The target is a DUF5318 domain-containing protein from Corynebacterium, or possibly one domain of it.

Target sequence: MAYKHVVSHAWERAQHLRQLRAGQLQREEVCDADFLLRAAAEHHGVAMQQDCPICGGPLTLTRWIYGDNLGRRSGSARSEQEIADLVAEGLEFTVHNVEVCRECRWNHLIRAATACAAC

Starting design, a 76-residue minibinder: SRLDLANATDAEIRSELEYKRDEARDGYRRRAEGEEDEEENERNREAFDNFMYFIGEVRAKKNPSARAIAEEVQAQ

The two are predicted to dock like this:
Amino acid sequence: MAYKHVVSHAWERAQHLRQLRAGQLQREEVCDADFLLRAAAEHHGVAMQQDCPICGGPLTLTRWIYGDNLGRRSGSARSEQEIADLVAEGLEFTVHNVEVCRECRWNHLIRAATACAAC
Amino acid sequence: SRLDLANATDAEIRSELEYKRDEARDGYRRRAEGEEDEEENERNREAFDNFMYFIGEVRAKKNPSARAIAEEVQAQ
């Protein structure tokens, strides 16, 4: 399995943090992870090496899959192994990496890519 | 029990979404309190997965009002 068309959202993440420090965003505007996202982090997430940029608590990575060819599976949280299994079935689809803090509900899309077969 | 989505009304879809969300929330709350064993953790994961997959089934319908209900319930 490989990833192509990789888009980093690190700049948008840094911009939100700068806006928070400048008082241009309120904490409630970015610490708004809903139940679905927090529960996905609990059941399907993996620990990140980085800590939450807001509260310093543990930060968790979630992976979300999207694609017209996925039917009802589109918009669901999946493990890296489940993504690899879907690619092995011959599917190609978008994966969003979203970081989530369960302590303060910070969340941000950090990467988007297309999951595909390796050469 | 499985709802017949082909014939379900918006009210029936909302009720099923809320039921599955509430089951998932109960499991999430208990897990966050650290009072669960392996069997309970598996049941709680299944409750969450049932909610998440049912949202996917509702979204797969081409009925815009059902999709709007799924978004609303998911956000609560």

The site centred on the target's helical stretch from Phe35 to His44, with Asp34 just before it. Beside it lay a loop carrying Arg72 and Arg73 and a strand running from Ser76 to Arg78. All structures and binding effects described here were computed, and however reasonable they seem, none was measured.

Each trial changed the parent sequence, meaning the best binder up to that point, and was compared with it.

## Trial 1: Arg45→Lys

Arg45, in the binder's second helix, lay against target His43. Lysine was predicted to weaken binding, and the variant could not be placed reliably on the target. Since the charge was preserved, arginine's reach or flat guanidinium group probably mattered.

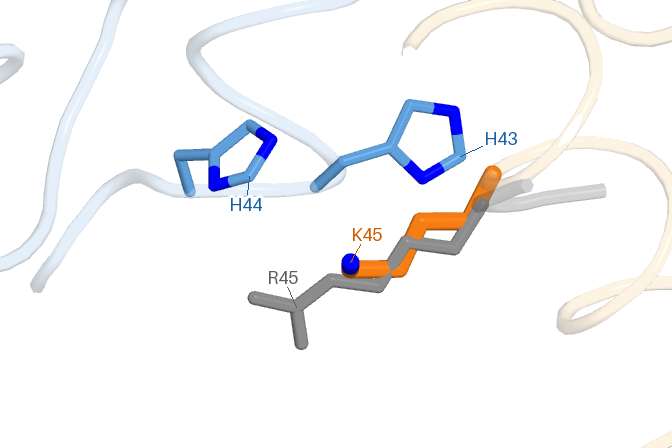
Arg45→Lys near His43 and His44, with the old side chain gray, the new one orange and target residues blue. Here and below, any dashes link polar atoms that lie close in one sampled model; the discussion ignores those that don't recur across predictions.

## Trial 2: Arg45→Met/Arg59→Glu

Both changes fell in the second helix, where Arg45 met target His43 and Arg59 grazed target Ser74 and Gly75. The pair was predicted to weaken binding greatly, leaving no dependable model of the complex. Losing either arginine could have been responsible.

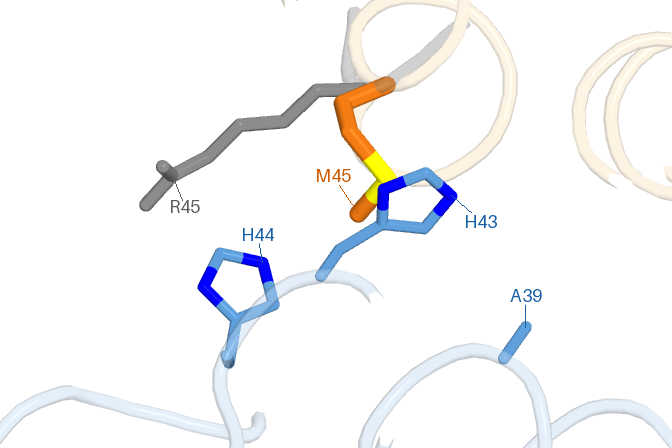
Arg45→Met laid onto the parent's pose, near target Ala39, His43 and His44.

## Trial 3: Gln74→Arg

Gln74, in the third helix, rested against target Leu36. Arginine was predicted to strengthen binding and was carried forward. It kept the leucine contact and added a salt bridge to target Asp34. Its long stem and charged tip seemed to suit these hydrophobic and acidic neighbours.

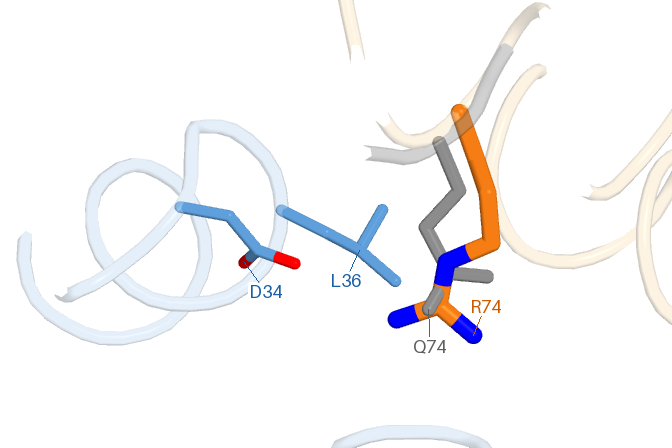
Gln74→Arg beside target Asp34 and Leu36.

## Trial 4: Gly56→Glu

Gly56, in the second helix, only brushed target Arg72. Glutamate was predicted to weaken binding sharply. It leaned on Arg72 and formed a salt bridge with target Arg78, while binder Met52 gained contact with target Leu36. However, binder Glu57 lost its contact with Arg72. Crowding may have outweighed the new charge pair, though the contacts did not clearly explain so large a loss.

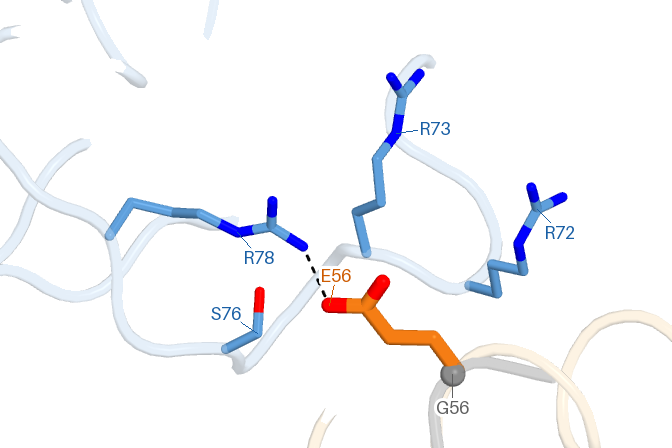
Gly56→Glu near target Arg72 and Arg78, with the old binder laid onto the new pose.

## Trial 5: Phe51→Tyr/Met52→Gln

In the second helix, Phe51 sat against target Phe35 and Leu36, and Met52 against target Ser76 and Ala77. Together the changes were predicted to weaken binding severely, and the binding position became uncertain. Both added polarity, but this trial could not separate their effects.

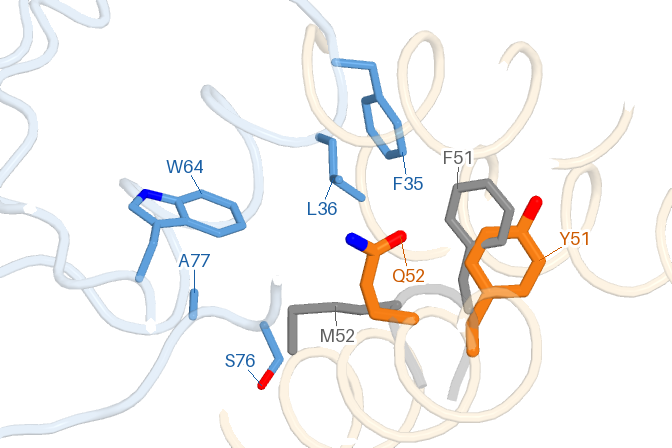
Phe51→Tyr/Met52→Gln laid onto the parent's pose, near target Phe35, Leu36, Ser76 and Ala77.

## Trial 6: Ala32→Ile/Phe51→Tyr/Met52→Glu/Gly56→Phe

Ala32, in the first helix, and Gly56 lightly touched target Glu42 and Arg72, respectively. Phe51 and Met52 covered the target's Phe35–Leu36 patch and strand. This combination was also predicted to weaken binding greatly and gave no trustworthy arrangement. Added bulk or added polarity could have been the cause.

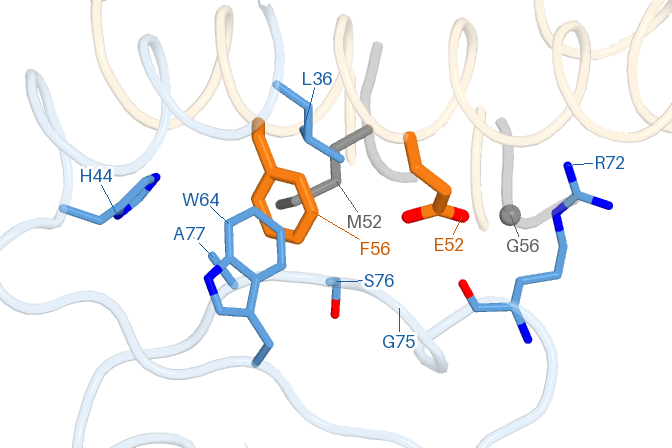
Met52→Glu/Gly56→Phe near target Arg72, Ser76 and Ala77.

## Trial 7: Arg45→Glu

In this parent sequence, Arg45 contacted target His43 and His44. Reversing its charge was predicted to weaken binding drastically, and no reliable complex emerged. Glutamate lacks the guanidinium group, as lysine does, and its negative charge may have made it a still poorer substitute.

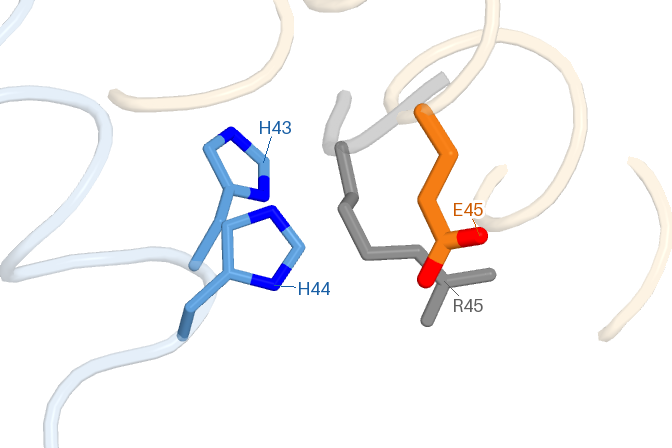
Arg45→Glu beside target His43 and His44.

## Trial 8: Tyr28→Ile/Arg31→Lys/Asp49→Ser/Phe51→Ala

In the first helix, Tyr28 spanned target Phe35, Arg38, Ala39 and Glu42, while Arg31 formed a salt bridge with Glu42 and touched His43. In the second, Asp49 hydrogen-bonded to target His44, and Phe51 met Phe35 and Leu36. The set was predicted to weaken binding heavily, with the binder's placement left in doubt. Removing both aromatic rings was a plausible cause, though neither change was isolated here.

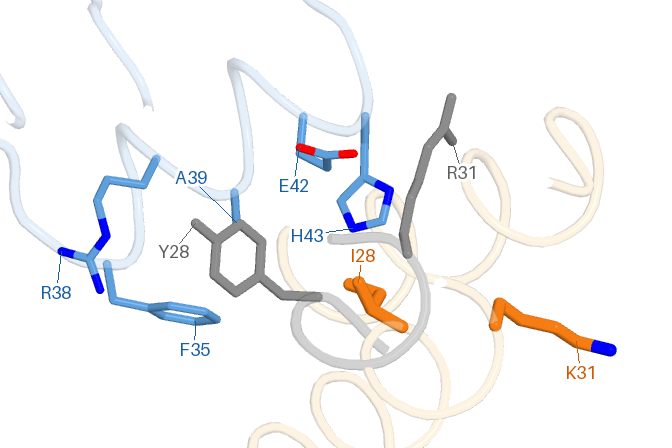
Tyr28→Ile/Arg31→Lys laid onto the parent's pose, near target Phe35, Arg38, Glu42 and His43.

## Trial 9: Met52→Gln

Met52 lay along target Ser76 and Ala77. Glutamine alone was predicted to leave binding about the same and was not adopted. It kept those contacts and hydrogen-bonded to the Ala77 backbone, while binder Arg31 gained a hydrogen bond to target His43. These bonds may merely have repaid the cost of removing water from polar groups. The result pointed to Phe51→Tyr as the likelier problem in trial 5, perhaps because its hydroxyl fitted poorly against a hydrophobic patch.

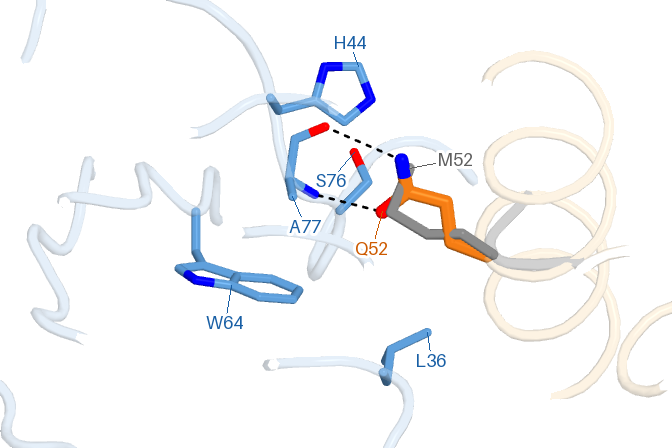
Met52→Gln beside target Ser76 and Ala77.

## Trial 10: Tyr28→Ile

Tyr28 stretched along the target helix from Phe35 to Glu42. Isoleucine by itself was predicted to weaken binding greatly, and the complex could no longer be modelled with confidence. A short, branched side chain probably could not cover the same surface, despite being hydrophobic.

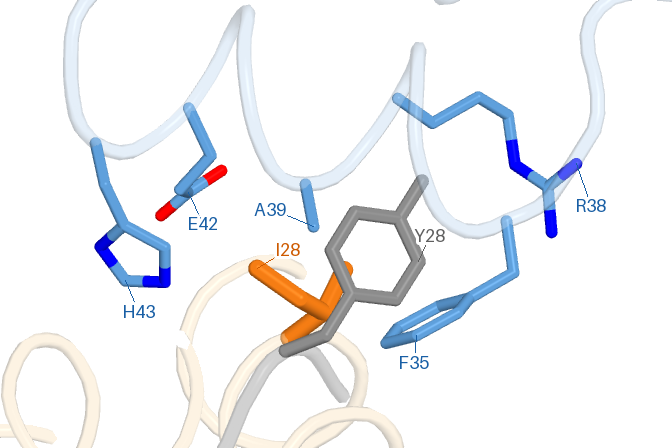
Tyr28→Ile facing target Phe35, Arg38, Ala39 and Glu42.

## Trial 11: Arg74→Glu

Arg74 paired with target Asp34 and rested on Leu36. With glutamate there, binding was predicted to weaken sharply, and no secure placement was found. An acid would forfeit the salt bridge and probably repel Asp34, consistent with trial 3.

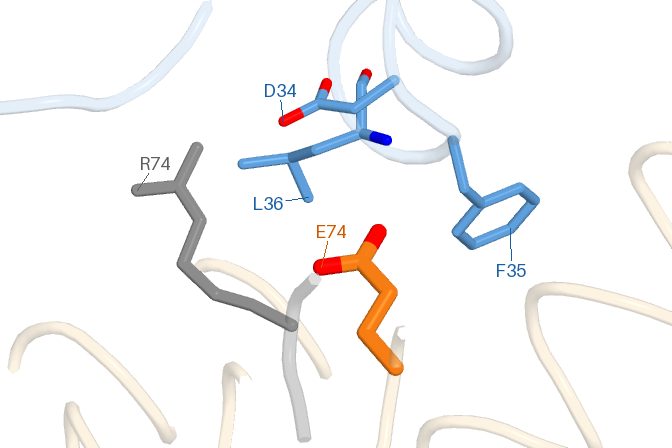
Arg74→Glu laid onto the parent's pose, near target Asp34 and Leu36.

## Trial 12: Met52→Gln/Tyr53→Leu

These second-helix neighbours faced the target strand, Met52 at Ser76 and Ala77, and Tyr53 at Ser76 and Arg78. The pair was predicted to strengthen binding, and the variant became the parent sequence. Gln52 touched Ser76 and again bonded to the Ala77 backbone, while Leu53 met target Arg73 in the loop. Because glutamine alone had made little difference, leucine probably supplied the gain, alone or in cooperation with it, perhaps by fitting against the arginine's hydrocarbon stem.

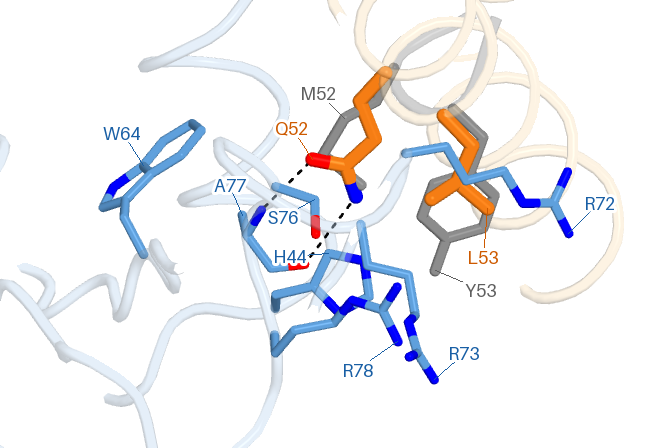
Met52→Gln/Tyr53→Leu near target Arg73, Ser76, Ala77 and Arg78.

## Trial 13: Arg31→Tyr/Gly56→Ile

Arg31 held the salt bridge to target Glu42 and touched His43, while Gly56 skimmed target Arg72 and Ser74. These changes were predicted to weaken binding severely and left the pose unresolved. The missing charge pair, crowding at position 56, or both might explain it.

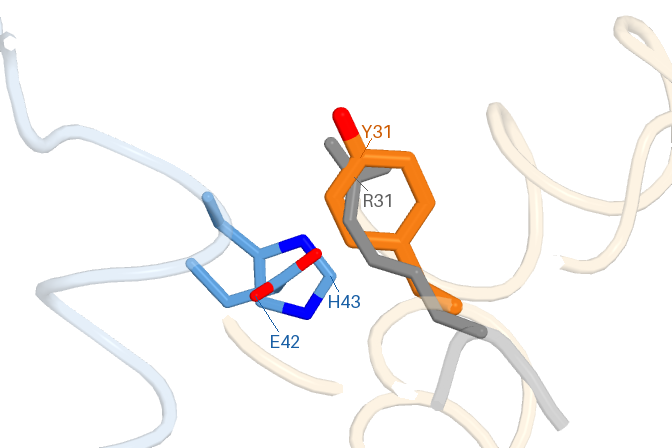
Arg31→Tyr laid onto the parent's pose, beside target Glu42 and His43.

## Trial 14: Tyr28→Glu

Tyr28 still touched target Phe35, Arg38, Ala39 and Glu42. Glutamate was predicted to weaken binding by a wide margin. It retained only the Phe35 contact and made no salt bridge with Arg38. As with isoleucine, the likely shortcoming was the loss of the broad ring.

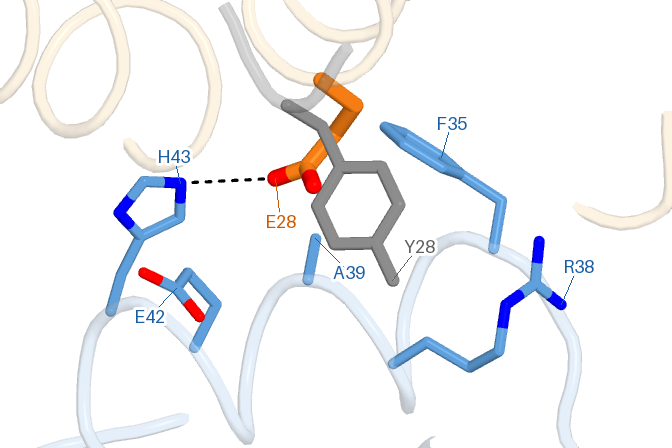
Tyr28→Glu facing target Phe35, Arg38, Ala39 and Glu42.

## Trial 15: Asn44→Leu/Phe48→Arg/Glu57→Phe/Arg74→Glu

In the second helix, Asn44 grazed target His43, and Phe48 nestled among target Leu36, Ala39, Ala40, His43 and His44. Glu57 and Arg74 formed salt bridges with target Arg72 and Asp34, respectively. The variant was predicted to weaken binding drastically and could not be positioned reliably. Arg74→Glu had been damaging alone, and putting a charge in Phe48's largely hydrophobic niche may have added to the harm.

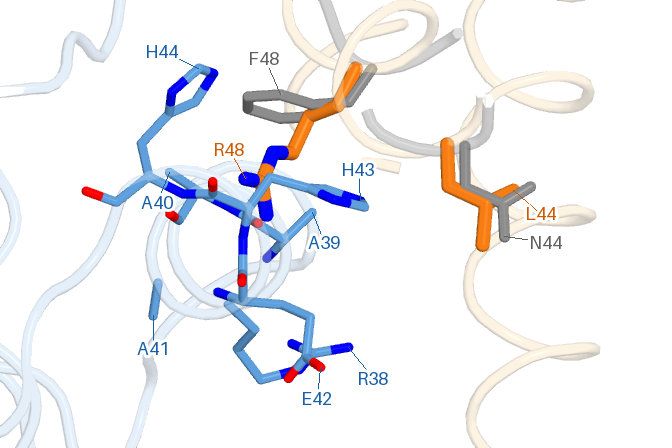
Asn44→Leu/Phe48→Arg laid onto the parent's pose, near target Ala39, Ala40, His43 and His44.

## Trial 16: Tyr28→Arg/Asn44→Tyr/Asp49→Asn/Glu57→Leu

Tyr28 covered the target helix, and Asn44 brushed its His43. Asp49 bonded to target His44 but sat near the like-charged Glu82, while Glu57 paired with target Arg72. Replacing all four was predicted to weaken binding greatly, with no convincing pose. Any relief of repulsion near Glu82 may have been swamped by losing the ring and the salt bridge.

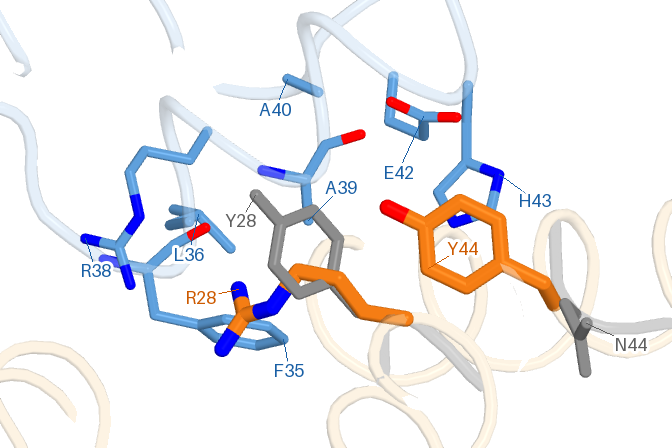
Tyr28→Arg/Asn44→Tyr laid onto the parent's pose, near target Phe35, Arg38, Glu42 and His43.

## Trial 17: Arg25→Tyr/Arg31→Leu/Arg45→Glu/Leu53→Ala

Arg25, in the first helix, lay on target Phe35. Arg31 engaged target Glu42 and His43, Arg45 met His43 and His44, and Leu53 touched Arg73. The changes were predicted to weaken binding heavily, and the modelled complex was unreliable. Arg45→Glu had caused a large loss on its own, so little could be inferred about the others.

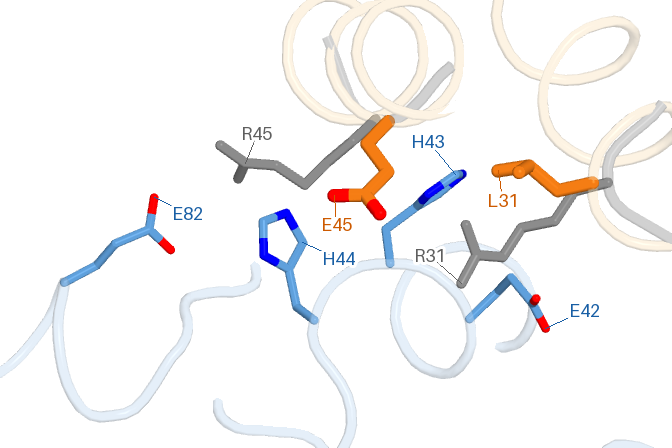
Arg31→Leu/Arg45→Glu laid onto the parent's pose, near target Glu42, His43, His44 and Glu82.

## Trial 18: Arg25→Lys/Glu57→Asp/Lys62→Pro/Ala70→Val

Arg25 touched target Phe35, and Glu57 paired with target Arg72. Lys62, in a binder loop, and Ala70, in the third helix, had no consistent target contact. This set was predicted to strengthen binding and was kept. Lys25 and Asp57 preserved their predecessors' contacts, Pro62 and Val70 still made no lasting ones, and binder Arg31 gained a hydrogen bond to the target's Glu42 backbone. Proline might have stiffened the loop, but the contacts explained little and no single change could be credited.

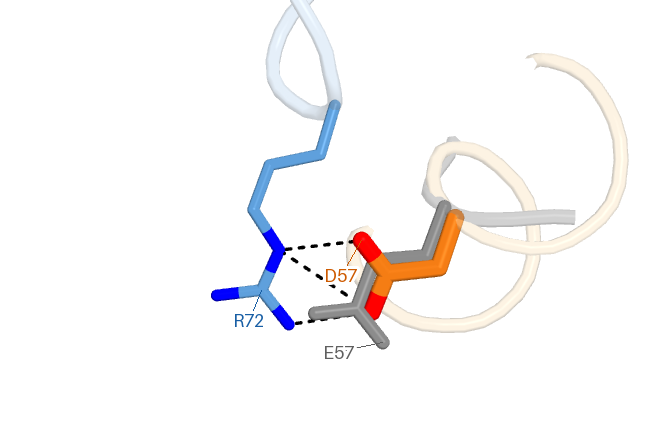
Glu57→Asp beside target Arg72.

## The resulting design

The best design came from trial 18 and carried Arg25→Lys/Met52→Gln/Tyr53→Leu/Glu57→Asp/Lys62→Pro/Ala70→Val/Gln74→Arg. Its interface was modelled with confidence, and it was predicted to bind far more strongly than the starting design.

Final sequence: SRLDLANATDAEIRSELEYKRDEAKDGYRRRAEGEEDEEENERNREAFDNFQLFIGDVRAKPNPSARAIVEEVRAQ

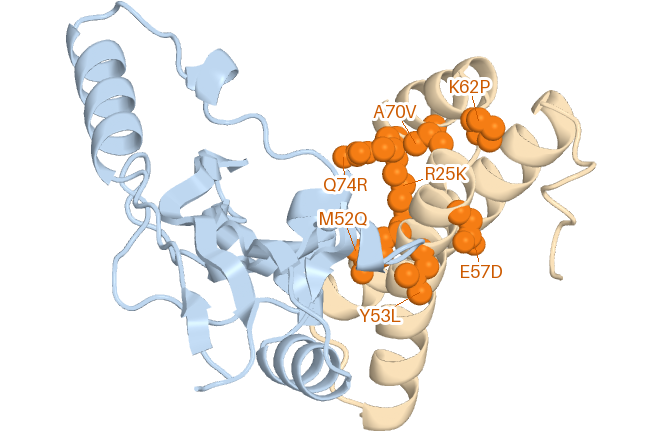
The final complex, with the target pale blue, the binder pale orange and side chains that differ from the start as orange spheres.

## What the predictions favored

The predictions favored aromatic coverage of the target helix by binder Tyr28, Phe48 and Phe51, with Ala24, Lys25 and Ile55 rounding out the contact with target Phe35 and Leu36. The evidence was firmest for Tyr28, since the phenylalanines were changed only in combinations.

Around that core, they favored binder arginines at 74, opposite target Asp34, and at 45, against target His43 and His44. Arg31 facing target Glu42, Asp49 bonding to target His44 and an acid at 57 facing target Arg72 also persisted, though none was tested alone. Leucine suited position 53 beside the target's loop arginines, at least alongside Gln52, and position 52 accepted methionine or glutamine.

The clearest things to avoid were smaller, non-aromatic residues at 28, acids at 45 or 74, and even lysine at 45. Tyrosine at 51 was suspect. Every variant that replaced Gly56 was predicted to bind much more weakly, even one that gained a salt bridge, so glycine remained the safest choice there.